# Tuning a minibinder against a fungal lipid transfer protein

A glutamine stands out among the largely hydrophobic strand residues at this site on a fungal phosphatidylglycerol/phosphatidylinositol transfer protein. All structures and effects below come from computer prediction, with no experimental confirmation.

Target: MKFLSTAAALLVCLAPVSTTARSLDFFKSSQSPIQAQAKSVPGNNPLEYCNDPSGDILDIKQVDLSPNPPLPGKTLAITASGTLREKIEDGAYVLLEVKYGLITLVRQTADLCEQLVNVELKCPLGPGDMTLTKQVDLPKQIPPGKYTVQADVFNSDGEHITCLKALNIEFKGPF

Starting binder: SSSSSSFREELRRHFEEFLERFKKLIEESAGDGDDADELEEALKLFEENKDEFVYFFQELFFFLAFFGGFRSRDLSSSS

The predicted pose of the binder on its target:
């Protein structure tokens, strides 16, 4: 479990950097993260952009979570606003990935426009301003640990609408 | 309507696959110390709360889809 399991996650790319990073430095993977500084999503939230958001179709104005951080067994209110710079076409999709530690909980795509049918919206969605509020209930018991969430949203032609991640979501239980 | 219920079933299937992978990881790590007890408790919590996790993920997908361009008359006036 110790050396081989963590080295396997890094060494699948076959770089022999493992000789210097046999200890706590495994996770740094110092050769990868050159995006310099993760850019925070505006608002009261734990989200960061996955990459430089300047070319994204969605210009996020604000995302607020209440409570922040989210709490087990509590209702999480999510308020989000922004501006779409281009219309969203039929064929747009969302990829959601959630990990517990290094183990993938969910990695699934959903057709964006198919999800809208239930609310009598349909693509194409015109460009313009948007505001949305949603309340969701978190599970009452969430195993302690660190969770990674990434949501990647694409238009039909593969252009990025947005990509958001939360890397440091830690739950410790009700205390 | 029918697409949202089939999507939840797909999410449940993925979550069940996660539970199986997690269980196998714990079995392969058995005897490596006290961490196995913590992982077994985490697995138990995931299993006991599966429906709540699946529902929560479905609601996140729904929100993310709406975030891509949904606009309601009521939302623009109240916020």
């Amino acid at each position: 479990m110790k050396f081989l399991s963590t080295a396997a996650a890094l060494l699948v790319c076959l770089a022999p950097v493992s000789t210097t990073a046999r200890s706590l430095d495994f996770f740094k993977s110092s050769q990868s993260p050159i995006q310099a500084q993760a850019k925070s999503v505006p608002g009261n939230n734990p989200l960061e952009y996955c990459n430089d958001p300047s070319g994204d179709i969605l210009d996020i104005k604000q995302v607020d979570l209440s409570p922040n951080p989210p709490l087990p067994g509590k209702t999480l209110a999510i308020t989000a606003s922004g501006t779409l710079r281009e219309k969203i076409e039929d064929g747009a999709y969302v990829l959601l990935e959630v990990k517990y530690g290094l183990i993938t909980l969910v990695r699934q795509t959903a057709d964006l426009c198919e999800q809208l049918v239930n609310v009598e919206l349909k693509c194409p969605l015109g460009p313009g301003d948007m505001t949305l509020t949603k309340q969701v209930d978190l599970p009452k018991q969430i195993p302690p640990g660190k969770y990674t969430v990434q949501a990647d949203v694409f238009n039909s032609d593969g252009e990025h609408i947005t990509c958001l991640k939360a890397l440091n979501i830690e739950f410790k239980g009700p205390f | 309507s029918s697409s949202s219920s089939s999507f939840r079933e797909e999410l449940r299937r993925h979550f069940e696959e996660f539970l199986e992978r997690f269980k196998k990881l714990i079995e392969e790590s058995a005897g490596d110390g006290d961490d196995a007890d913590e992982l077994e408790e985490a697995l138990k919590l995931f299993e006991e709360n599966k429906d709540e996790f699946v529902y929560f993920f479905q609601e996140l997908f729904f929100f993310l889809a709406f975030f891509g361009g949904f606009r309601s008359r009521d939302l623009s006036s109240s916020s």

That glutamine is the target's Gln108. The 79-residue binder lays its first helix against it and runs its second across the neighboring strands and loops. Each step makes substitutions in the template, meaning the best design so far.

## 1. L45H+F61L

Modelling L45H+F61L suggests far poorer binding. In the binder's second helix, Leu45 starts against target Gln141 and Pro143, and Phe61 against target Val94, Leu96, Gln108 and Ala110. The variant cannot be placed reliably, so contacts cannot show which substitution hurts. The template stays.

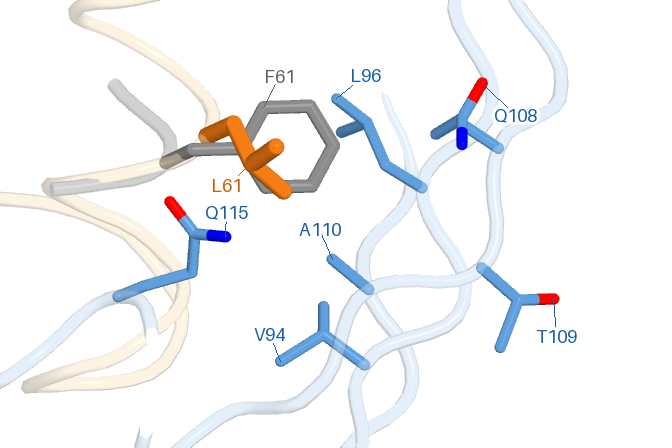
F61L near target Val94, Leu96, Gln108 and Ala110, with the old side chain gray, the new one orange and target residues blue. The close-ups each come from a single predicted structure, whose polar contacts are dashed; the description keeps to bonds found in a majority of the models.

## 2. L45I+L64F

L45I+L64F comes out as affinity-enhancing in the prediction. Ile45 keeps leucine's contacts and adds target Ile142. Phe64, also in the second helix, stays on target Ala151 and trades Val94 for Leu96, which binder Leu60 now reaches too. Some contacts lapse elsewhere, but the pair plausibly fits this nonpolar surface better. Both enter the template.

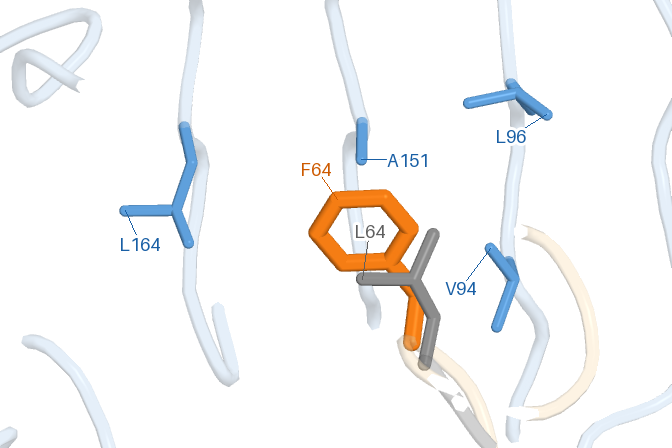
L64F among target Val94, Leu96, Ala151 and Leu164.

## 3. A42D+F61D

With A42D+F61D, predicted affinity is badly compromised. Asp42, in the second helix, replaces alanine's packing on target Tyr100 with a hydrogen bond. Asp61 only grazes the patch that phenylalanine covered. A charge beside target Val94 and Leu96 is the likely problem, since they cannot replace the water it sheds. Neither is kept.

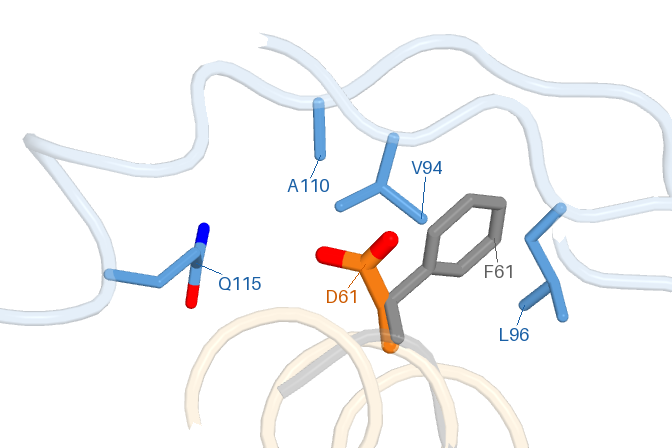
F61D near target Val94, Leu96, Ala110 and Gln115, with the old binder overlaid on the new pose.

## 4. E10L+L11V

The computed effect of E10L+L11V on binding is unfavorable. Both first-helix positions originally rest on target Gln108. Leu10 still does, but Val11 loses steady contact, perhaps because valine is shorter and less comfortable in a helix. The template stands.

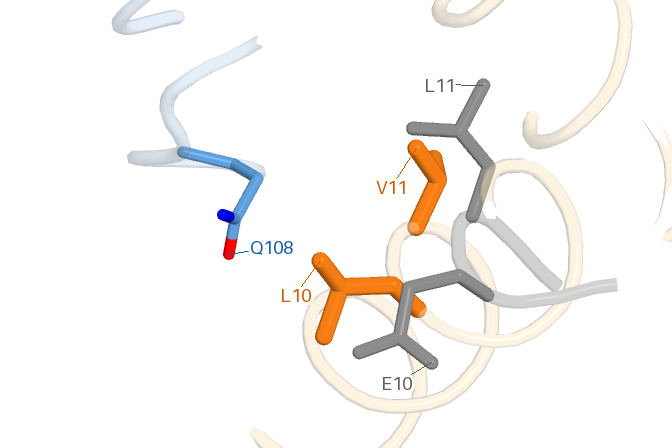
E10L+L11V beside target Gln108.

## 5. E52L+Y55R

The thing to know about E52L+Y55R is that it is predicted to weaken the interaction. In the second helix, Leu52 still touches target Pro139 but cannot make glutamate's hydrogen bond to the Lys140 backbone. Arg55 loses tyrosine's faint contact with target Asp137 and forms no salt bridge. Both are dropped.

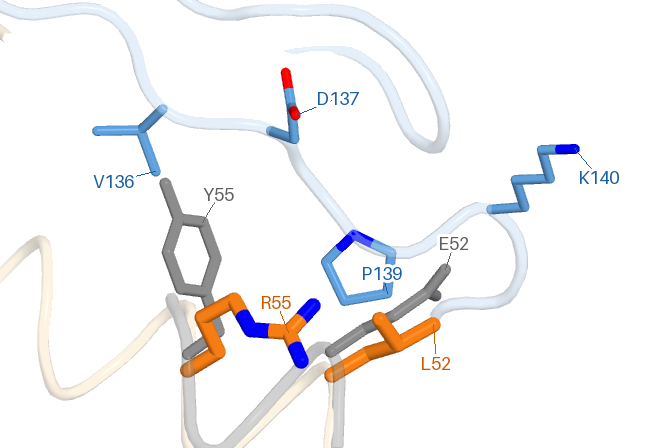
E52L+Y55R near target Asp137, Pro139 and Lys140.

## 6. H14N+E38H+E59D

Modelling H14N+E38H+E59D points to better binding. Asn14, in the first helix, keeps histidine's hydrogen bond to target Gln108 but not its packing. In the second helix, position 38 has no steady contact before or after. Asp59 retains the salt bridge to target Lys134 and the Val136 contact, and now also packs against the lysine. The shorter acid may fit more snugly, though its share is unknown. All three carry forward.

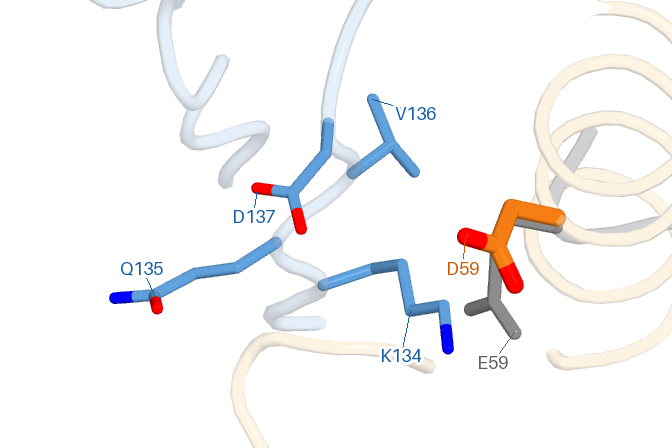
E59D beside target Lys134 and Val136.

## 7. E10Y+A42W+E52W

E10Y+A42W+E52W is predicted to be strongly affinity-reducing. Tyr10 hardly reaches target Gln108, to which glutamate hydrogen-bonds in this template. Trp42 adds target Pro144, but Trp52 gives up both a hydrogen bond and a salt bridge to target Lys140. The binder shifts, and its Phe53 and Phe56 lose contacts, suggesting too much bulk. None is kept.

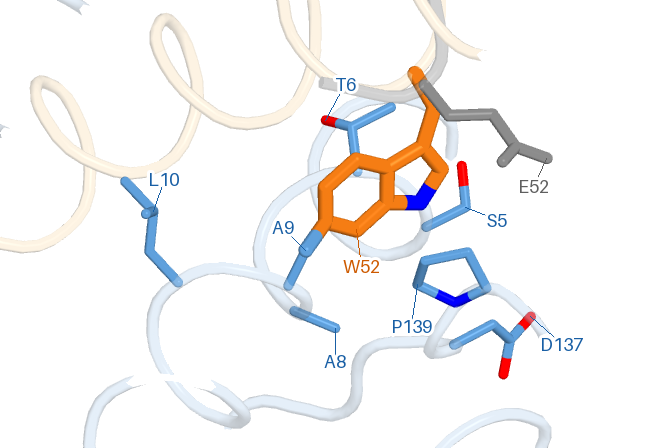
E52W with target Asp137, Pro139 and N-terminal residues including Ser5 and Leu10.

## 8. E52M+R71M

Introducing E52M+R71M lowers the computed affinity. Met52 keeps target Pro139 but loses the polar links to Lys140, which seems the likelier cost. Position 71, in the binder's trailing loop, only brushes target Thr131 and its surroundings either way. The template remains.

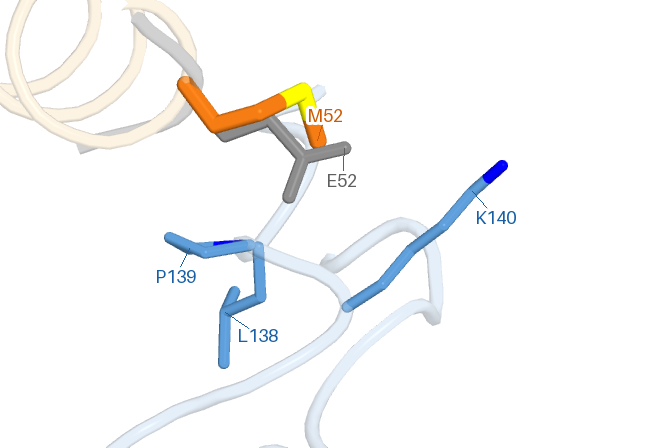
E52M near target Leu138, Pro139 and Lys140.

## 9. E52Q+R73T

For E52Q+R73T, the predicted effect on binding is about nil. Gln52 loses the salt bridge but preserves the Pro139 contact and the hydrogen bond to the target's Lys140 backbone. Loop position 73 makes no steady contact as either residue. Hydrogen bonding may therefore matter more than charge at 52. The template is unchanged.

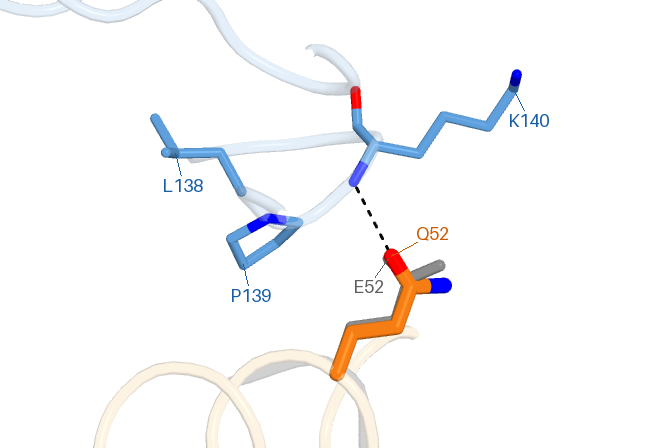
E52Q near target Leu138, Pro139 and Lys140.

## 10. F7I+E52L

F7I+E52L is expected to weaken the interaction. In the first helix, Phe7 spans target Gln108 and Ala110, while the smaller Ile7 reaches only Ala110. Leu52 again forfeits the links to target Lys140. Either loss could matter, and neither substitution is kept.

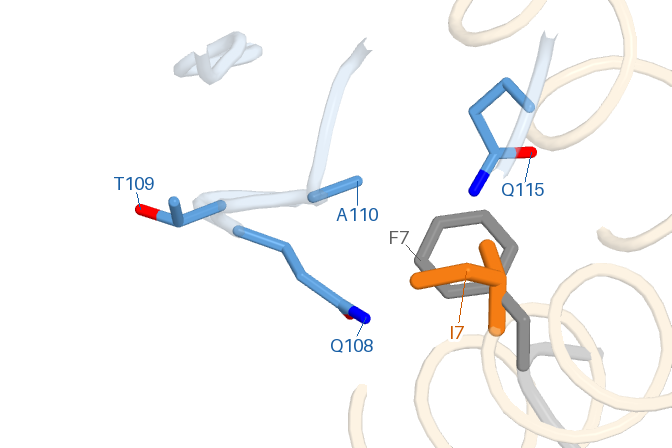
F7I near target Gln108, Ala110 and Gln115.

## 11. F7Y+F18Y+A42E+I45F

The model suggests poorer binding for F7Y+F18Y+A42E+I45F. Tyr7 loses target Gln108. Tyr18, in the first helix, leaves target Ile103 and spreads along Thr104 to Arg107. Glu42 hydrogen-bonds to target Tyr100 but leaves Pro143, while Phe45 keeps only Pro143 of isoleucine's partners. Thinner packing on that target loop may outweigh the gains. The template stays.

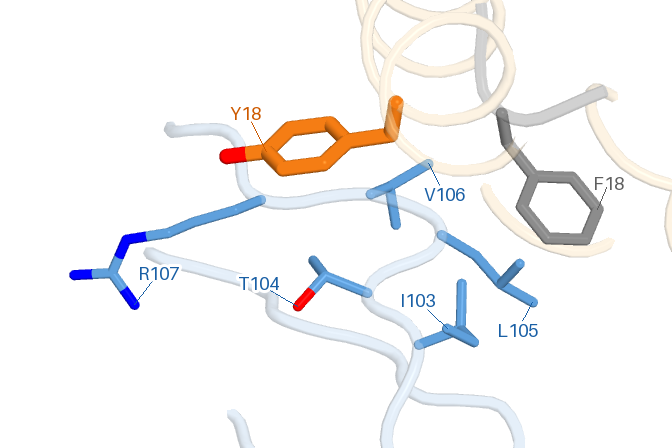
F18Y along target Ile103 to Arg107.

## 12. F66A+R73A

F66A+R73A is affinity-enhancing by prediction. Near the end of the second helix, Ala66 keeps target Leu132 and gives up Leu116, while binder Phe70 gains target Leu121. Position 73 still has no steady contact. Removing a ring may let the neighboring loop settle. Both join the template.

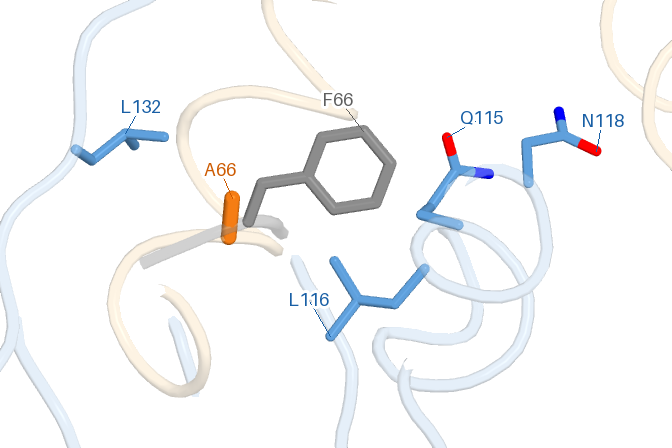
F66A near target Leu116 and Leu132.

## 13. F56Y+S72L

With F56Y+S72L, modelled affinity falls sharply. Tyr56, in the second helix, touches the same target residues as phenylalanine: Val136, Leu138 and Pro139. In the loop, Leu72 loses serine's hydrogen bond and close packing with target Thr131. A hydroxyl in nonpolar surroundings could be costly, but the contacts don't explain so large a drop. Both are discarded.

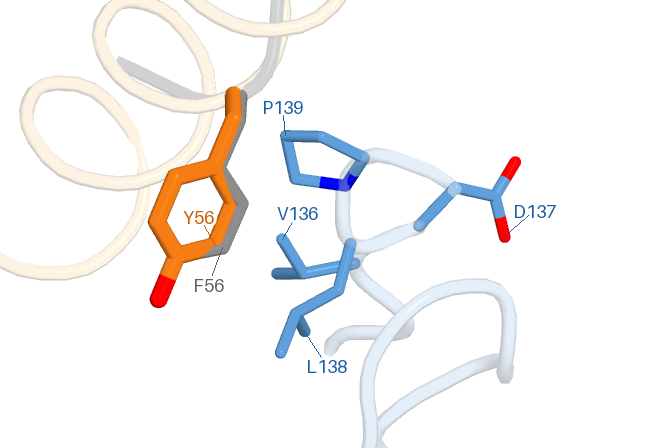
F56Y against target Val136, Leu138 and Pro139.

## 14. E41R+F61I+G69A+S72N

The predicted effect of E41R+F61I+G69A+S72N on binding is favorable. In the second helix, Arg41 reaches target Phe175, where glutamate had no steady partner. Ile61 keeps target Leu96 and Gln108, swapping Val94, Thr109 and Ala110 for Gln115. Ala69 packs against target Leu116 and Leu125, where glycine offered little. The added packing may explain the gain. Asn72 also loses the hydrogen bond to target Thr131, so that bond looks dispensable. All four carry forward.

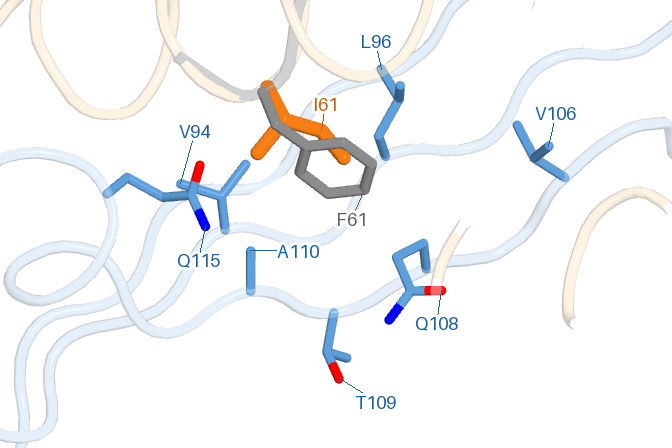
F61I among target Val94, Leu96, Gln108 and Gln115.

## 15. S3A+E10L

S3A+E10L should, by the model, leave the interaction about where it is. Position 3, in the opening loop, has no steady contact either way. Leu10 gives up a hydrogen bond to target Gln108 but still packs there. This hints that Val11 was the liability in step 4, though the template has changed since. Neither is adopted.

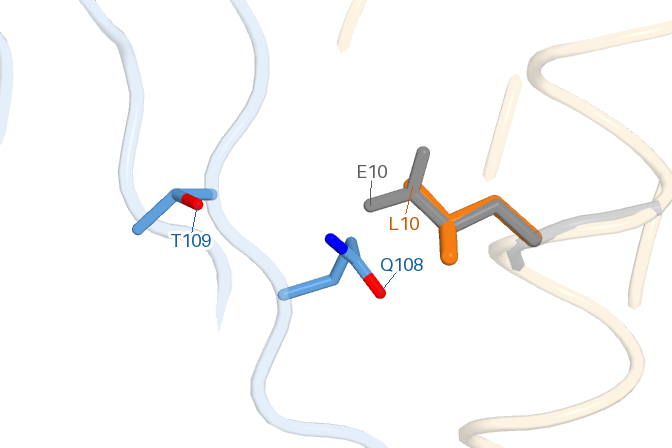
E10L beside target Gln108 and Thr109.

## 16. F67L+S76P

Modelling F67L+S76P suggests roughly unchanged binding. Phe67, late in the second helix, touches the target's Leu58, Ile60, Val63 and Ala80, whereas Leu67 keeps only Leu58. Tail position 76 has no steady contact as serine or proline. The contacts don't explain why the loss costs so little. The template holds.

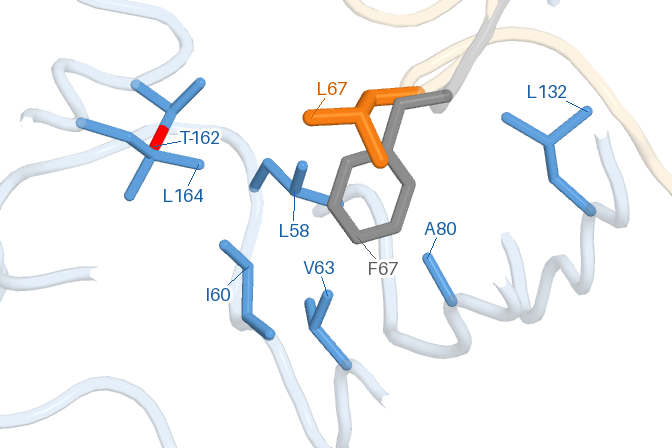
F67L near target Leu58, Ile60, Val63 and Ala80.

## 17. F22L+R71A

F22L+R71A comes out as affinity-reducing in the prediction. In the first helix, Leu22 loses phenylalanine's packing on target Tyr100 and only skims Ile103. In this template, Arg71 hydrogen-bonds to the backbone of target Gly126 and Pro127 and lies on Met130, all of which alanine merely brushes. Either loss could be responsible, and both substitutions are dropped.

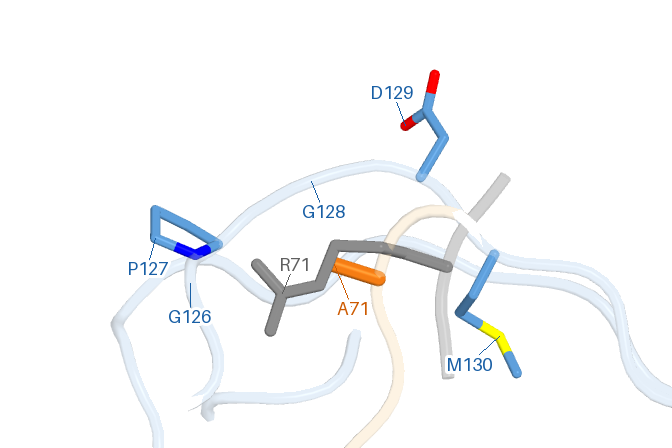
R71A near target Gly126, Pro127 and Met130, with the old binder overlaid on the new pose.

## The resulting design

The best design is the template from step 14, combining H14N+E38H+E41R+L45I+E59D+F61I+L64F+F66A+G69A+S72N+R73A. It is predicted to bind far better than the start, with a confidently modelled interface.

Final binder: SSSSSSFREELRRNFEEFLERFKKLIEESAGDGDDADHLERALKIFEENKDEFVYFFQDLIFFFAAFGAFRNADLSSSS

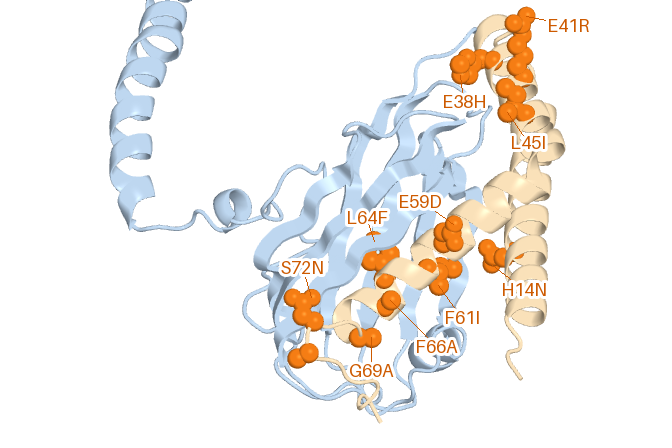
The final complex, with the target pale blue, the binder pale orange and side chains that differ from the start as orange spheres.

## What this target wants

The predictions favor a long hydrophobic face on the binder's second helix. Ile45 and Phe53 meet the target's Pro139 to Pro143 loop, Phe56 covers target Val136 and Leu138, Ile61 sits on target Leu96, and Phe64 reaches target Ala151 and Leu164. Alanine suits binder positions 42, 66 and 69. On the first helix, the favored designs keep Phe7 and Leu11 against target Gln108, and Phe18 and Phe22 along the target's Tyr100 to Arg107 stretch.

The favored polar residues are Asn14 near target Gln108, Asp59 at target Lys134, and Arg71 against the target's Gly126 and Pro127 backbone. Position 52 does best with glutamate or glutamine, although the final model no longer shows its bond to target Lys140. Positions 10 and 67 appear to tolerate leucine.

The predictions argue against charge at 61, acids or bulk at 42, hydrophobic replacements at 52 and probably tyrosine at 56. Since every substitution came with others, these single-position preferences remain inferences.